# Mutating a minibinder against holo-[acyl-carrier-protein] synthase

The target was holo-[acyl-carrier-protein] synthase from Chlamydiota, the enzyme that attaches a phosphopantetheine arm to acyl carrier protein. The binding site lay almost entirely on its β-strands.

Target sequence: MIRGLGIDIIEVARINKVLEGENGRSFLERVFTSTESDYCRRHRSSAKHFAGRWAAKEAIAKALGTGLREEINWTDIEILNDDQGKPYVILSGRLNQKFENPNIMISISHCDTHASAVAIWTT

Starting minibinder, 63 residues in three helices: QTEREKVIDYGVNLLIERYSKDPVDPGVPEAMNRDAVKFIVKFFEQNGLTYEQIAELLKKFFS

This is the structural model for those sequences.
Amino acid sequence: MIRGLGIDIIEVARINKVLEGENGRSFLERVFTSTESDYCRRHRSSAKHFAGRWAAKEAIAKALGTGLREEINWTDIEILNDDQGKPYVILSGRLNQKFENPNIMISISHCDTHASAVAIWTT
Amino acid sequence: QTEREKVIDYGVNLLIERYSKDPVDPGVPEAMNRDAVKFIVKFFEQNGLTYEQIAELLKKFFS
Repeated sequence: MIRGLGIDIIEVARINKVLEGENGRSFLERVFTSTESDYCRRHRSSAKHFAGRWAAKEAIAKALGTGLREEINWTDIEILNDDQGKPYVILSGRLNQKFENPNIMISISHCDTHASAVAIWTT
Repeated sequence: QTEREKVIDYGVNLLIERYSKDPVDPGVPEAMNRDAVKFIVKFFEQNGLTYEQIAELLKKFFS
């Protein structure tokens, strides 16, 4: 059963602008786990990998239909990669309890200028 | 144009209308919107939905 659907598109330049600002480090820590940041920094074009993960978190928030910015820390949603490099989602215990262990499927893509993500909530 | 392609075009147009407040680089954002819609359509196809049902879901969630 399809419970929700979300999509988001983020400009890579927006990530660069945030990172260049005085609060760039604080922003990364509010949005990304250390595991996510470590993965993104391994790539030469880290900004587009950060943008992809941010787009994925926004898409998941839309699929769940909540005002996550008001109620939920962005680190409650973690985007990791399996051994083959495929992204997958881990939700915090609080989100799993709130949404009854939701099954979330994602797709992330990016180019030099944009990143996009899709999230599908099933069960 | 196949029924699959018609549904994909429909979904892309819904996304363009939903997020189009400023000019976007023609081609790059549309290609990304198309890839996103293709992923969604493939998922719904694999779950046995007809293209009419897929179009209704796209309208429900994107309009």

Every structure and outcome described here was computed, and none was measured. Mutations always refer to the binder, and each design was compared with the current lead, initially the starting sequence.

Design 1. L15F+V28D+M32N changed Leu15, which rested on target Ile7; Val28, which grazed target Cys111, Thr113 and His114; and Met32, which lay against target His110, His114, Ala115 and Ser116. Predicted affinity was much lower. No reliable complex emerged, and the loss could not be assigned to any one mutation.

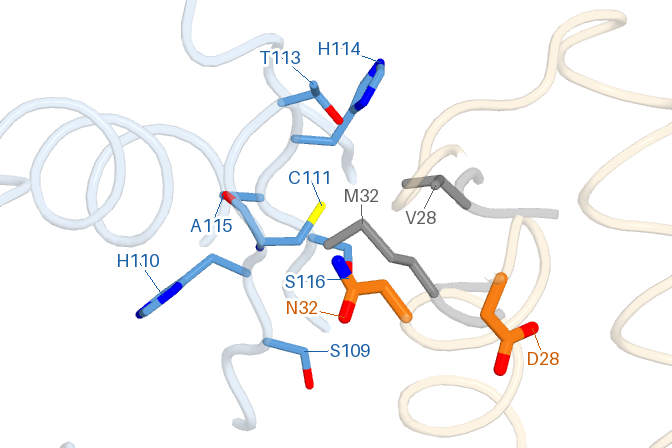
M32N and V28D near target His110, Cys111 and His114, with old side chains gray, new ones orange and target residues blue. Dashes in these pictures mark polar contacts in a single prediction; some don't hold up in repeat predictions, and the text doesn't count them.

Design 2. F61E replaced a ring in helix 3 that covered target Arg3, Gly4 and Leu5. The mutation was predicted to be damaging. The binder's placement became uncertain, plausibly because a charged glutamate is a poor substitute for a flat, nonpolar surface against this strand.

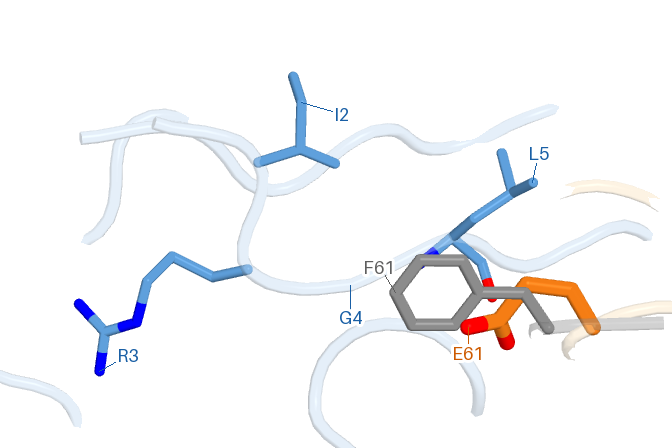
F61E beside target Ile2, Arg3, Gly4 and Leu5.

Design 3. F43L altered a helix 2 residue nestled among target Ile2, Met105, Ile120 and Thr122. Predicted affinity was lower, and no dependable binding mode was found. Leucine is also hydrophobic, so the patch may have been sensitive to side-chain shape.

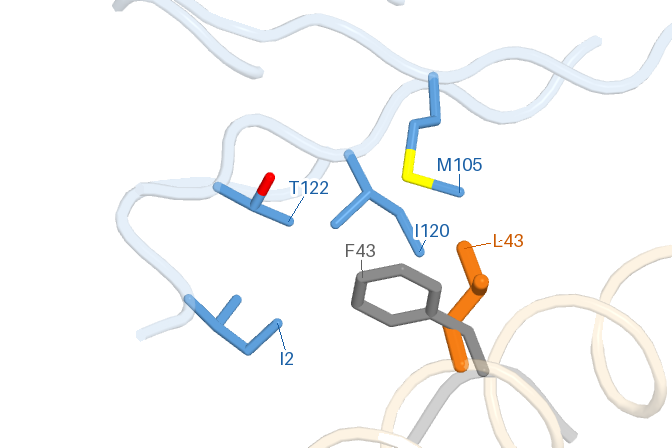
F43L among target Ile2, Met105, Ile120 and Thr122.

Design 4. Y19F+M32T+F44L changed Tyr19, which touched target Ile7 and hydrogen-bonded to its backbone; Met32, by target His110 and His114; and Phe44, on target Ile2. The combination was predicted to be very damaging, leaving the contacts unresolved. Removing the tyrosine hydroxyl and shrinking two nonpolar side chains could each have contributed.

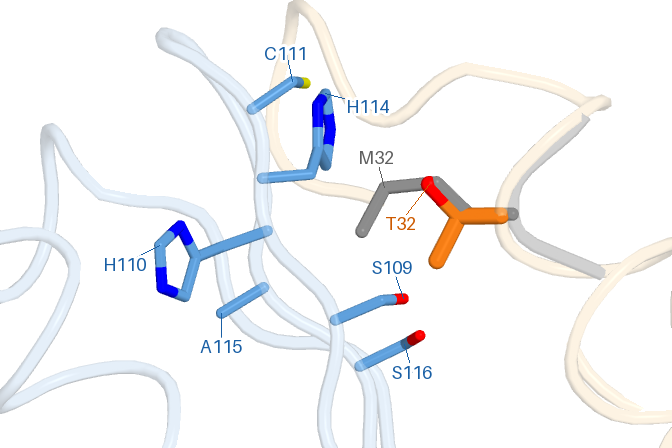
M32T, superimposed on the lead's pose, near target His110, His114 and Ser116.

Design 5. A36S+I40E+F61A replaced Ala36, against target Ile7; Ile40, against target Leu5 and Val118; and Phe61, over target Arg3 to Leu5. Predicted affinity was far lower, with no trustworthy pose. Burying a charge among nonpolar residues was one likely cost, though it was not tested separately.

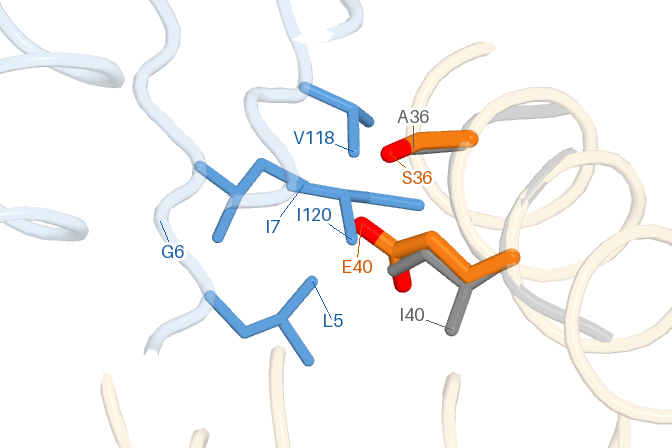
I40E and A36S, superimposed on the lead's pose, near target Leu5, Ile7 and Val118.

Design 6. V28L enlarged the loop residue that skimmed target Cys111, Thr113 and His114. This was predicted to be damaging. The binder could not be placed reliably, and the light original contacts did not explain why.

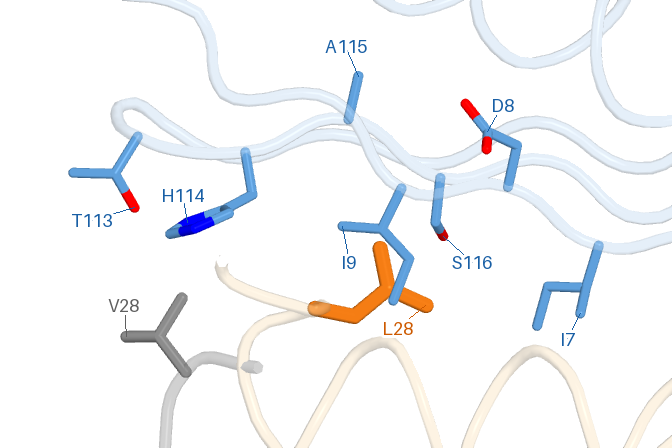
V28L, superimposed on the lead's pose, near target Ile9, Thr113 and His114.

Design 7. M32N, now alone, replaced the methionine lying against target His110, His114, Ala115 and Ser116. Predicted affinity was lower, and the complex was poorly defined. A short, polar asparagine probably could not cover the surface reached by the long, flexible methionine.

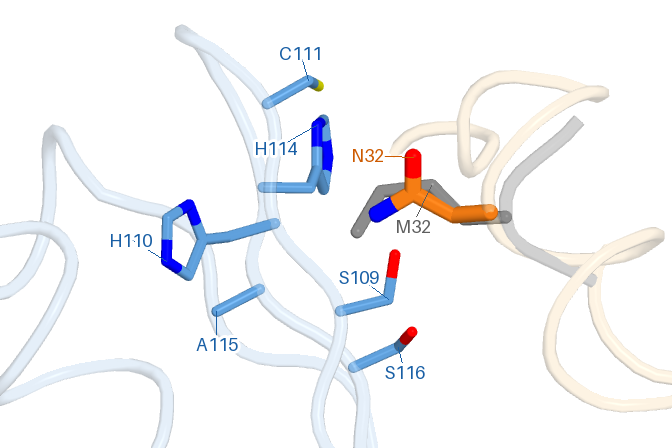
M32N beside target His110, His114, Ala115 and Ser116.

Design 8. F44Y added a hydroxyl to the ring that contacted target Ile2. It was predicted to be severely damaging, and no convincing pose remained. The hydroxyl may have been forced into a nonpolar space without room or a hydrogen-bond partner.

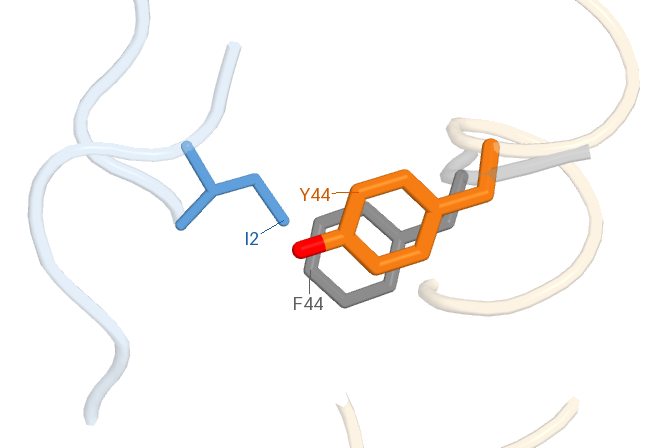
F44Y next to target Ile2.

Design 9. F62W enlarged a helix 3 ring resting on target Leu5 and Ile7. The mutation was predicted to be tolerated, without a clear gain, and was not kept. Tryptophan met the same residues, while binder Ala36 lost contact with target Ile7. The extra bulk apparently found nothing more to cover.

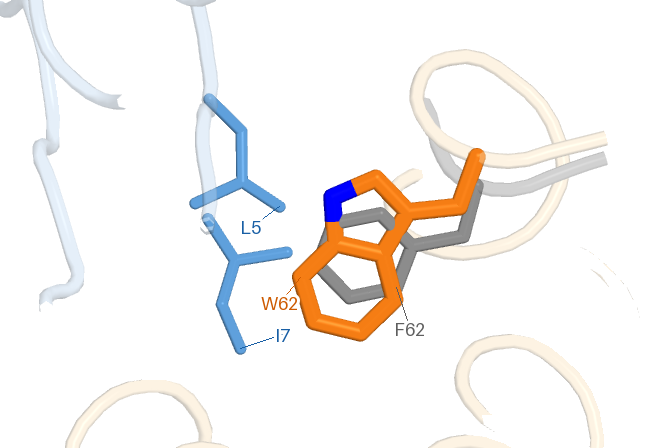
F62W beside target Leu5 and Ile7.

Design 10. L15P+M32H+F61M changed Leu15, on target Ile7; Met32, by target His110 and His114; and Phe61, over target Arg3 to Leu5. Predicted affinity was much lower, and no clear binding mode appeared. Proline may have disrupted helix 1, but the other mutations also replaced interface side chains.

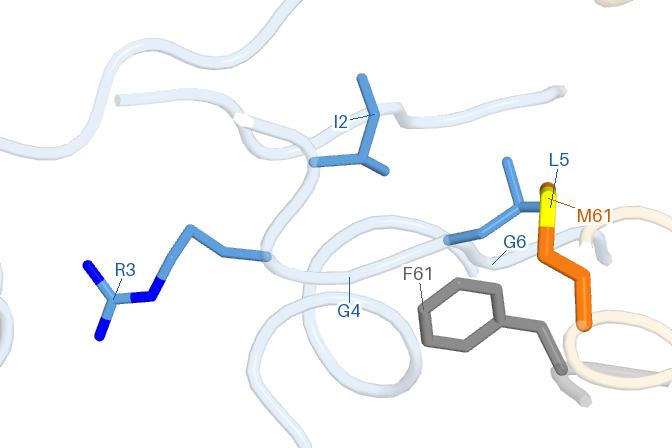
F61M, superimposed on the lead's pose, along target Ile2 to Gly6.

Design 11. F43I returned to the ring surrounded by target Ile2, Met105, Ile120 and Thr122. Predicted affinity was much higher, and this design became the current lead. Ile43 retained only target Met105 and Ile120, but binder Phe39 now reached that methionine and binder Phe44 that isoleucine. Binder Tyr19 shifted its packing from target Ile7 to Ile9, and binder Ala36 loosened from Ile7. Since leucine had lowered predicted affinity, smaller size alone was an unlikely explanation. Isoleucine's branch near the backbone may have let helix 2 settle more snugly.

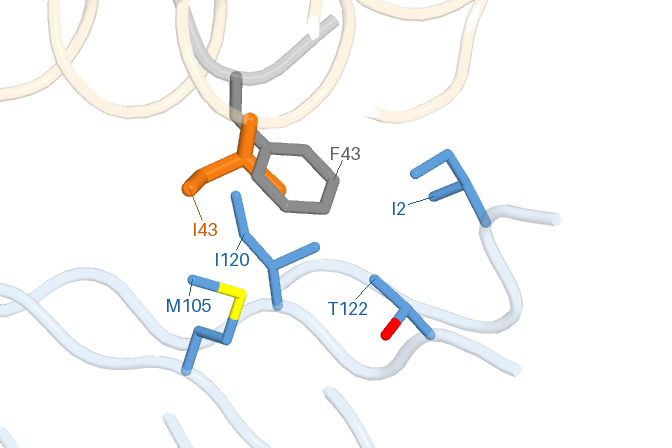
F43I among target Ile2, Met105, Ile120 and Thr122.

Design 12. A36M lengthened a side chain that only brushed target Ile7, Ser116 and Val118. Predicted affinity was about the same, so the current lead stayed. Met36 contacted target Ile9, Ser116 and Val118, and binder Met32 gained target Ser109. The cost of ordering a flexible side chain may have offset the added packing.

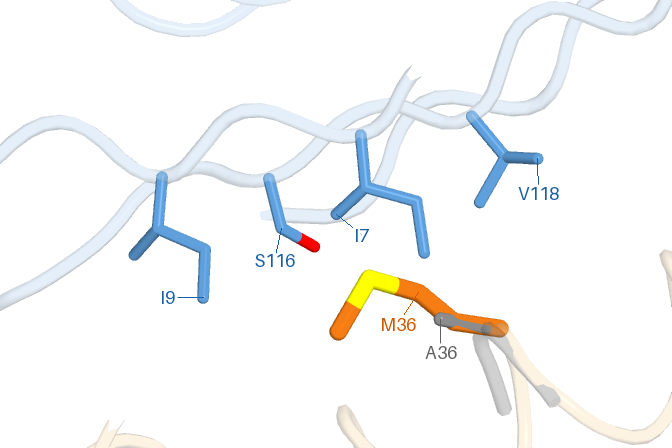
A36M near target Ile7, Ile9, Ser116 and Val118.

Design 13. Q46L replaced a helix 2 glutamine that had no consistent contact with the target. It was predicted to be tolerated but brought no advantage, and was set aside. Leucine made no lasting contact either, which probably explained the indifference.

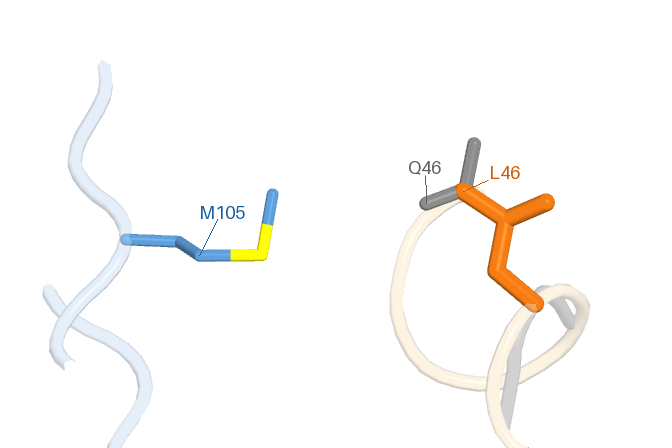
Q46L shown with target Met105.

Design 14. D25V+I43V+F61Y changed Asp25, which hydrogen-bonded to target His114 but pressed against the similarly charged target Glu11; Ile43, on target Met105 and Ile120; and Phe61, now on target Ile2, Gly4 and Leu5. The set was predicted to be advantageous and became the current lead. Val25 lightly touched target Ile9 and His114, Val43 kept both partners, and Tyr61 kept target Gly4 and Leu5. Relief of charge repulsion was a plausible reason, although no mutation was isolated.

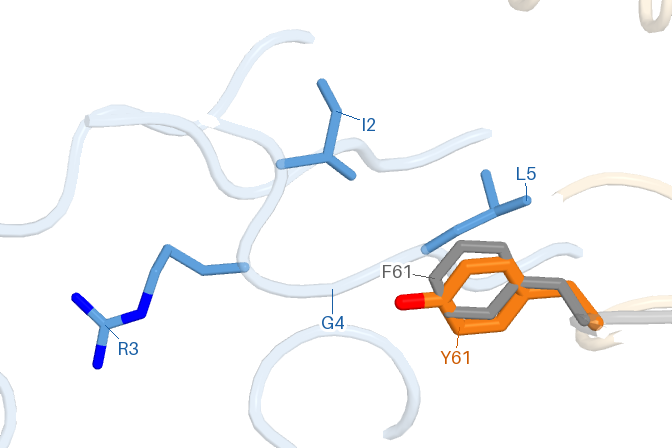
F61Y beside target Ile2, Arg3, Gly4 and Leu5.

Design 15. M32S+I40V+Y61F altered Met32, then against target His110, Cys111, His114 and Ser116; Ile40, against target Leu5, Val118 and Ile120; and Tyr61, over target Gly4 and Leu5. Predicted affinity was far lower, with no credible complex. Earlier leads had carried Phe61, so the shortened side chains at 32 and 40 were the likelier causes.

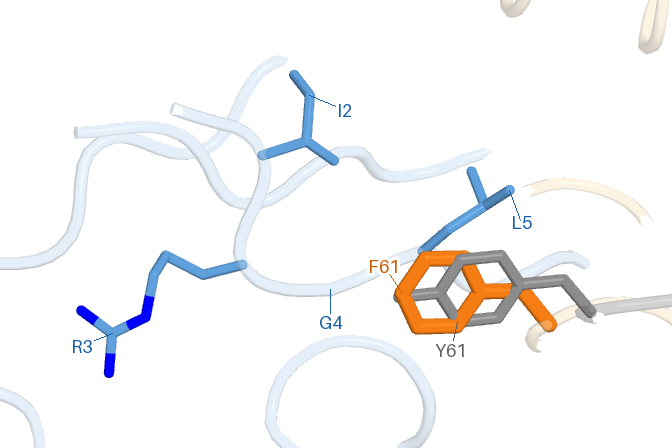
Y61F along target Ile2 to Leu5.

Design 16. N33L replaced a helix 2 asparagine at the edge of target Ile9. Predicted affinity was higher, making this the current lead. Leucine also only grazed Ile9. Elsewhere, binder Pro26, Met32 and Phe62 gained contacts with target Glu11, Ala115 and Ile7, respectively. Binder Leu15 left target Ile7, Met32 left target Cys111, and binder Asn47 lost a hydrogen bond to the backbone of target Met1. The local contact did not explain the gain, though leucine's stronger preference for helices may have helped.

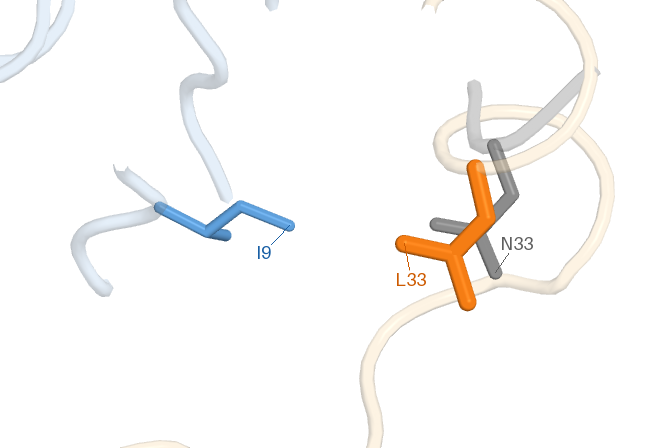
N33L next to target Ile9.

Design 17. P29S+M32V+Y61I changed Pro29, on target His114; Met32, on target His110, His114, Ala115 and Ser116; and Tyr61, over target Gly4 and Leu5. Together they were predicted to be very damaging. Ser29 touched target Cys111, Val32 reached only target His110 and Cys111, and Ile61 kept only target Leu5. Binder Val28 gained target His114 and binder Asp35 hydrogen-bonded to target Ser109, while binder Ile40 and Leu49 lost target Ile120 and Ile2, respectively. The new contacts apparently could not repay the lost packing.

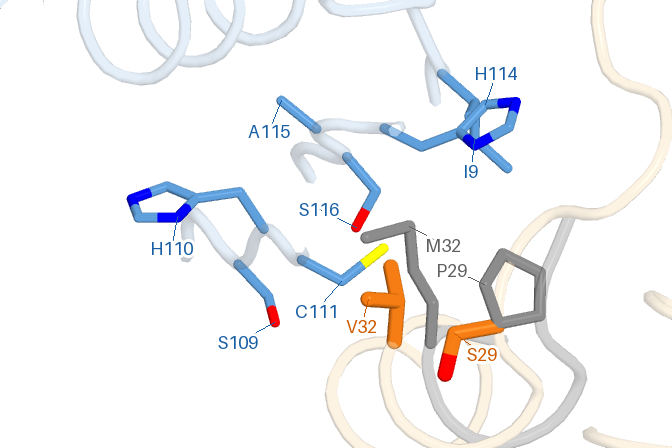
M32V and P29S near target His110, Cys111, His114 and Ser116.

The best design overall was design 16, with much higher predicted affinity than the start. It carried D25V+N33L+F43V+F61Y, position 43 having passed through isoleucine.

Final sequence: QTEREKVIDYGVNLLIERYSKDPVVPGVPEAMLRDAVKFIVKVFEQNGLTYEQIAELLKKYFS

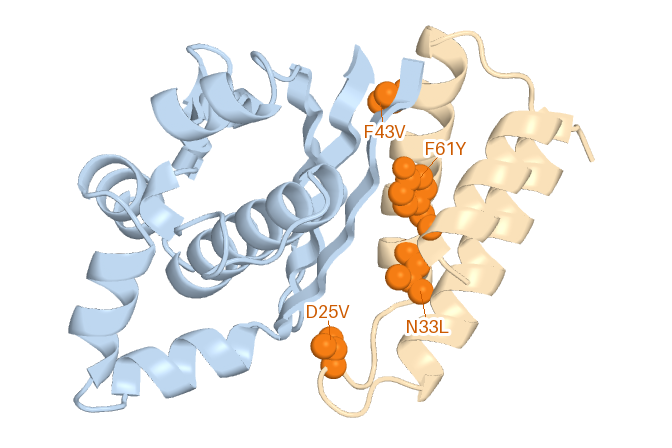
The final complex, with the target pale blue, the binder pale orange and side chains that differ from the start as orange spheres.

The predictions favored a binder that laid a closely fitted, largely nonpolar face across the target's strands. In helix 2, Phe39 and Ile40 together covered target Leu5, Met105 to Ser107, Val118 and Ile120. Position 43 did best with a β-branched isoleucine or valine against target Met105 and Ile120, position 44 with phenylalanine against target Ile2, and position 32 with a long methionine reaching target His110 and His114 to Ser116. In helix 3, aromatic rings at 61 and 62 suited target Gly4, Leu5 and Ile7. At the margin, leucine was preferred to asparagine at 33, and an uncharged residue at 25, near target Glu11, belonged to a favorable combination.

The predictions argued against asparagine at 32, glutamate at 61, tyrosine at 44 and leucine at 28 or 43. Combined mutations also cast doubt on other short side chains at 32 and on a charge at 40. Extra bulk at 36 or 62 and a leucine at 46 offered no predicted benefit.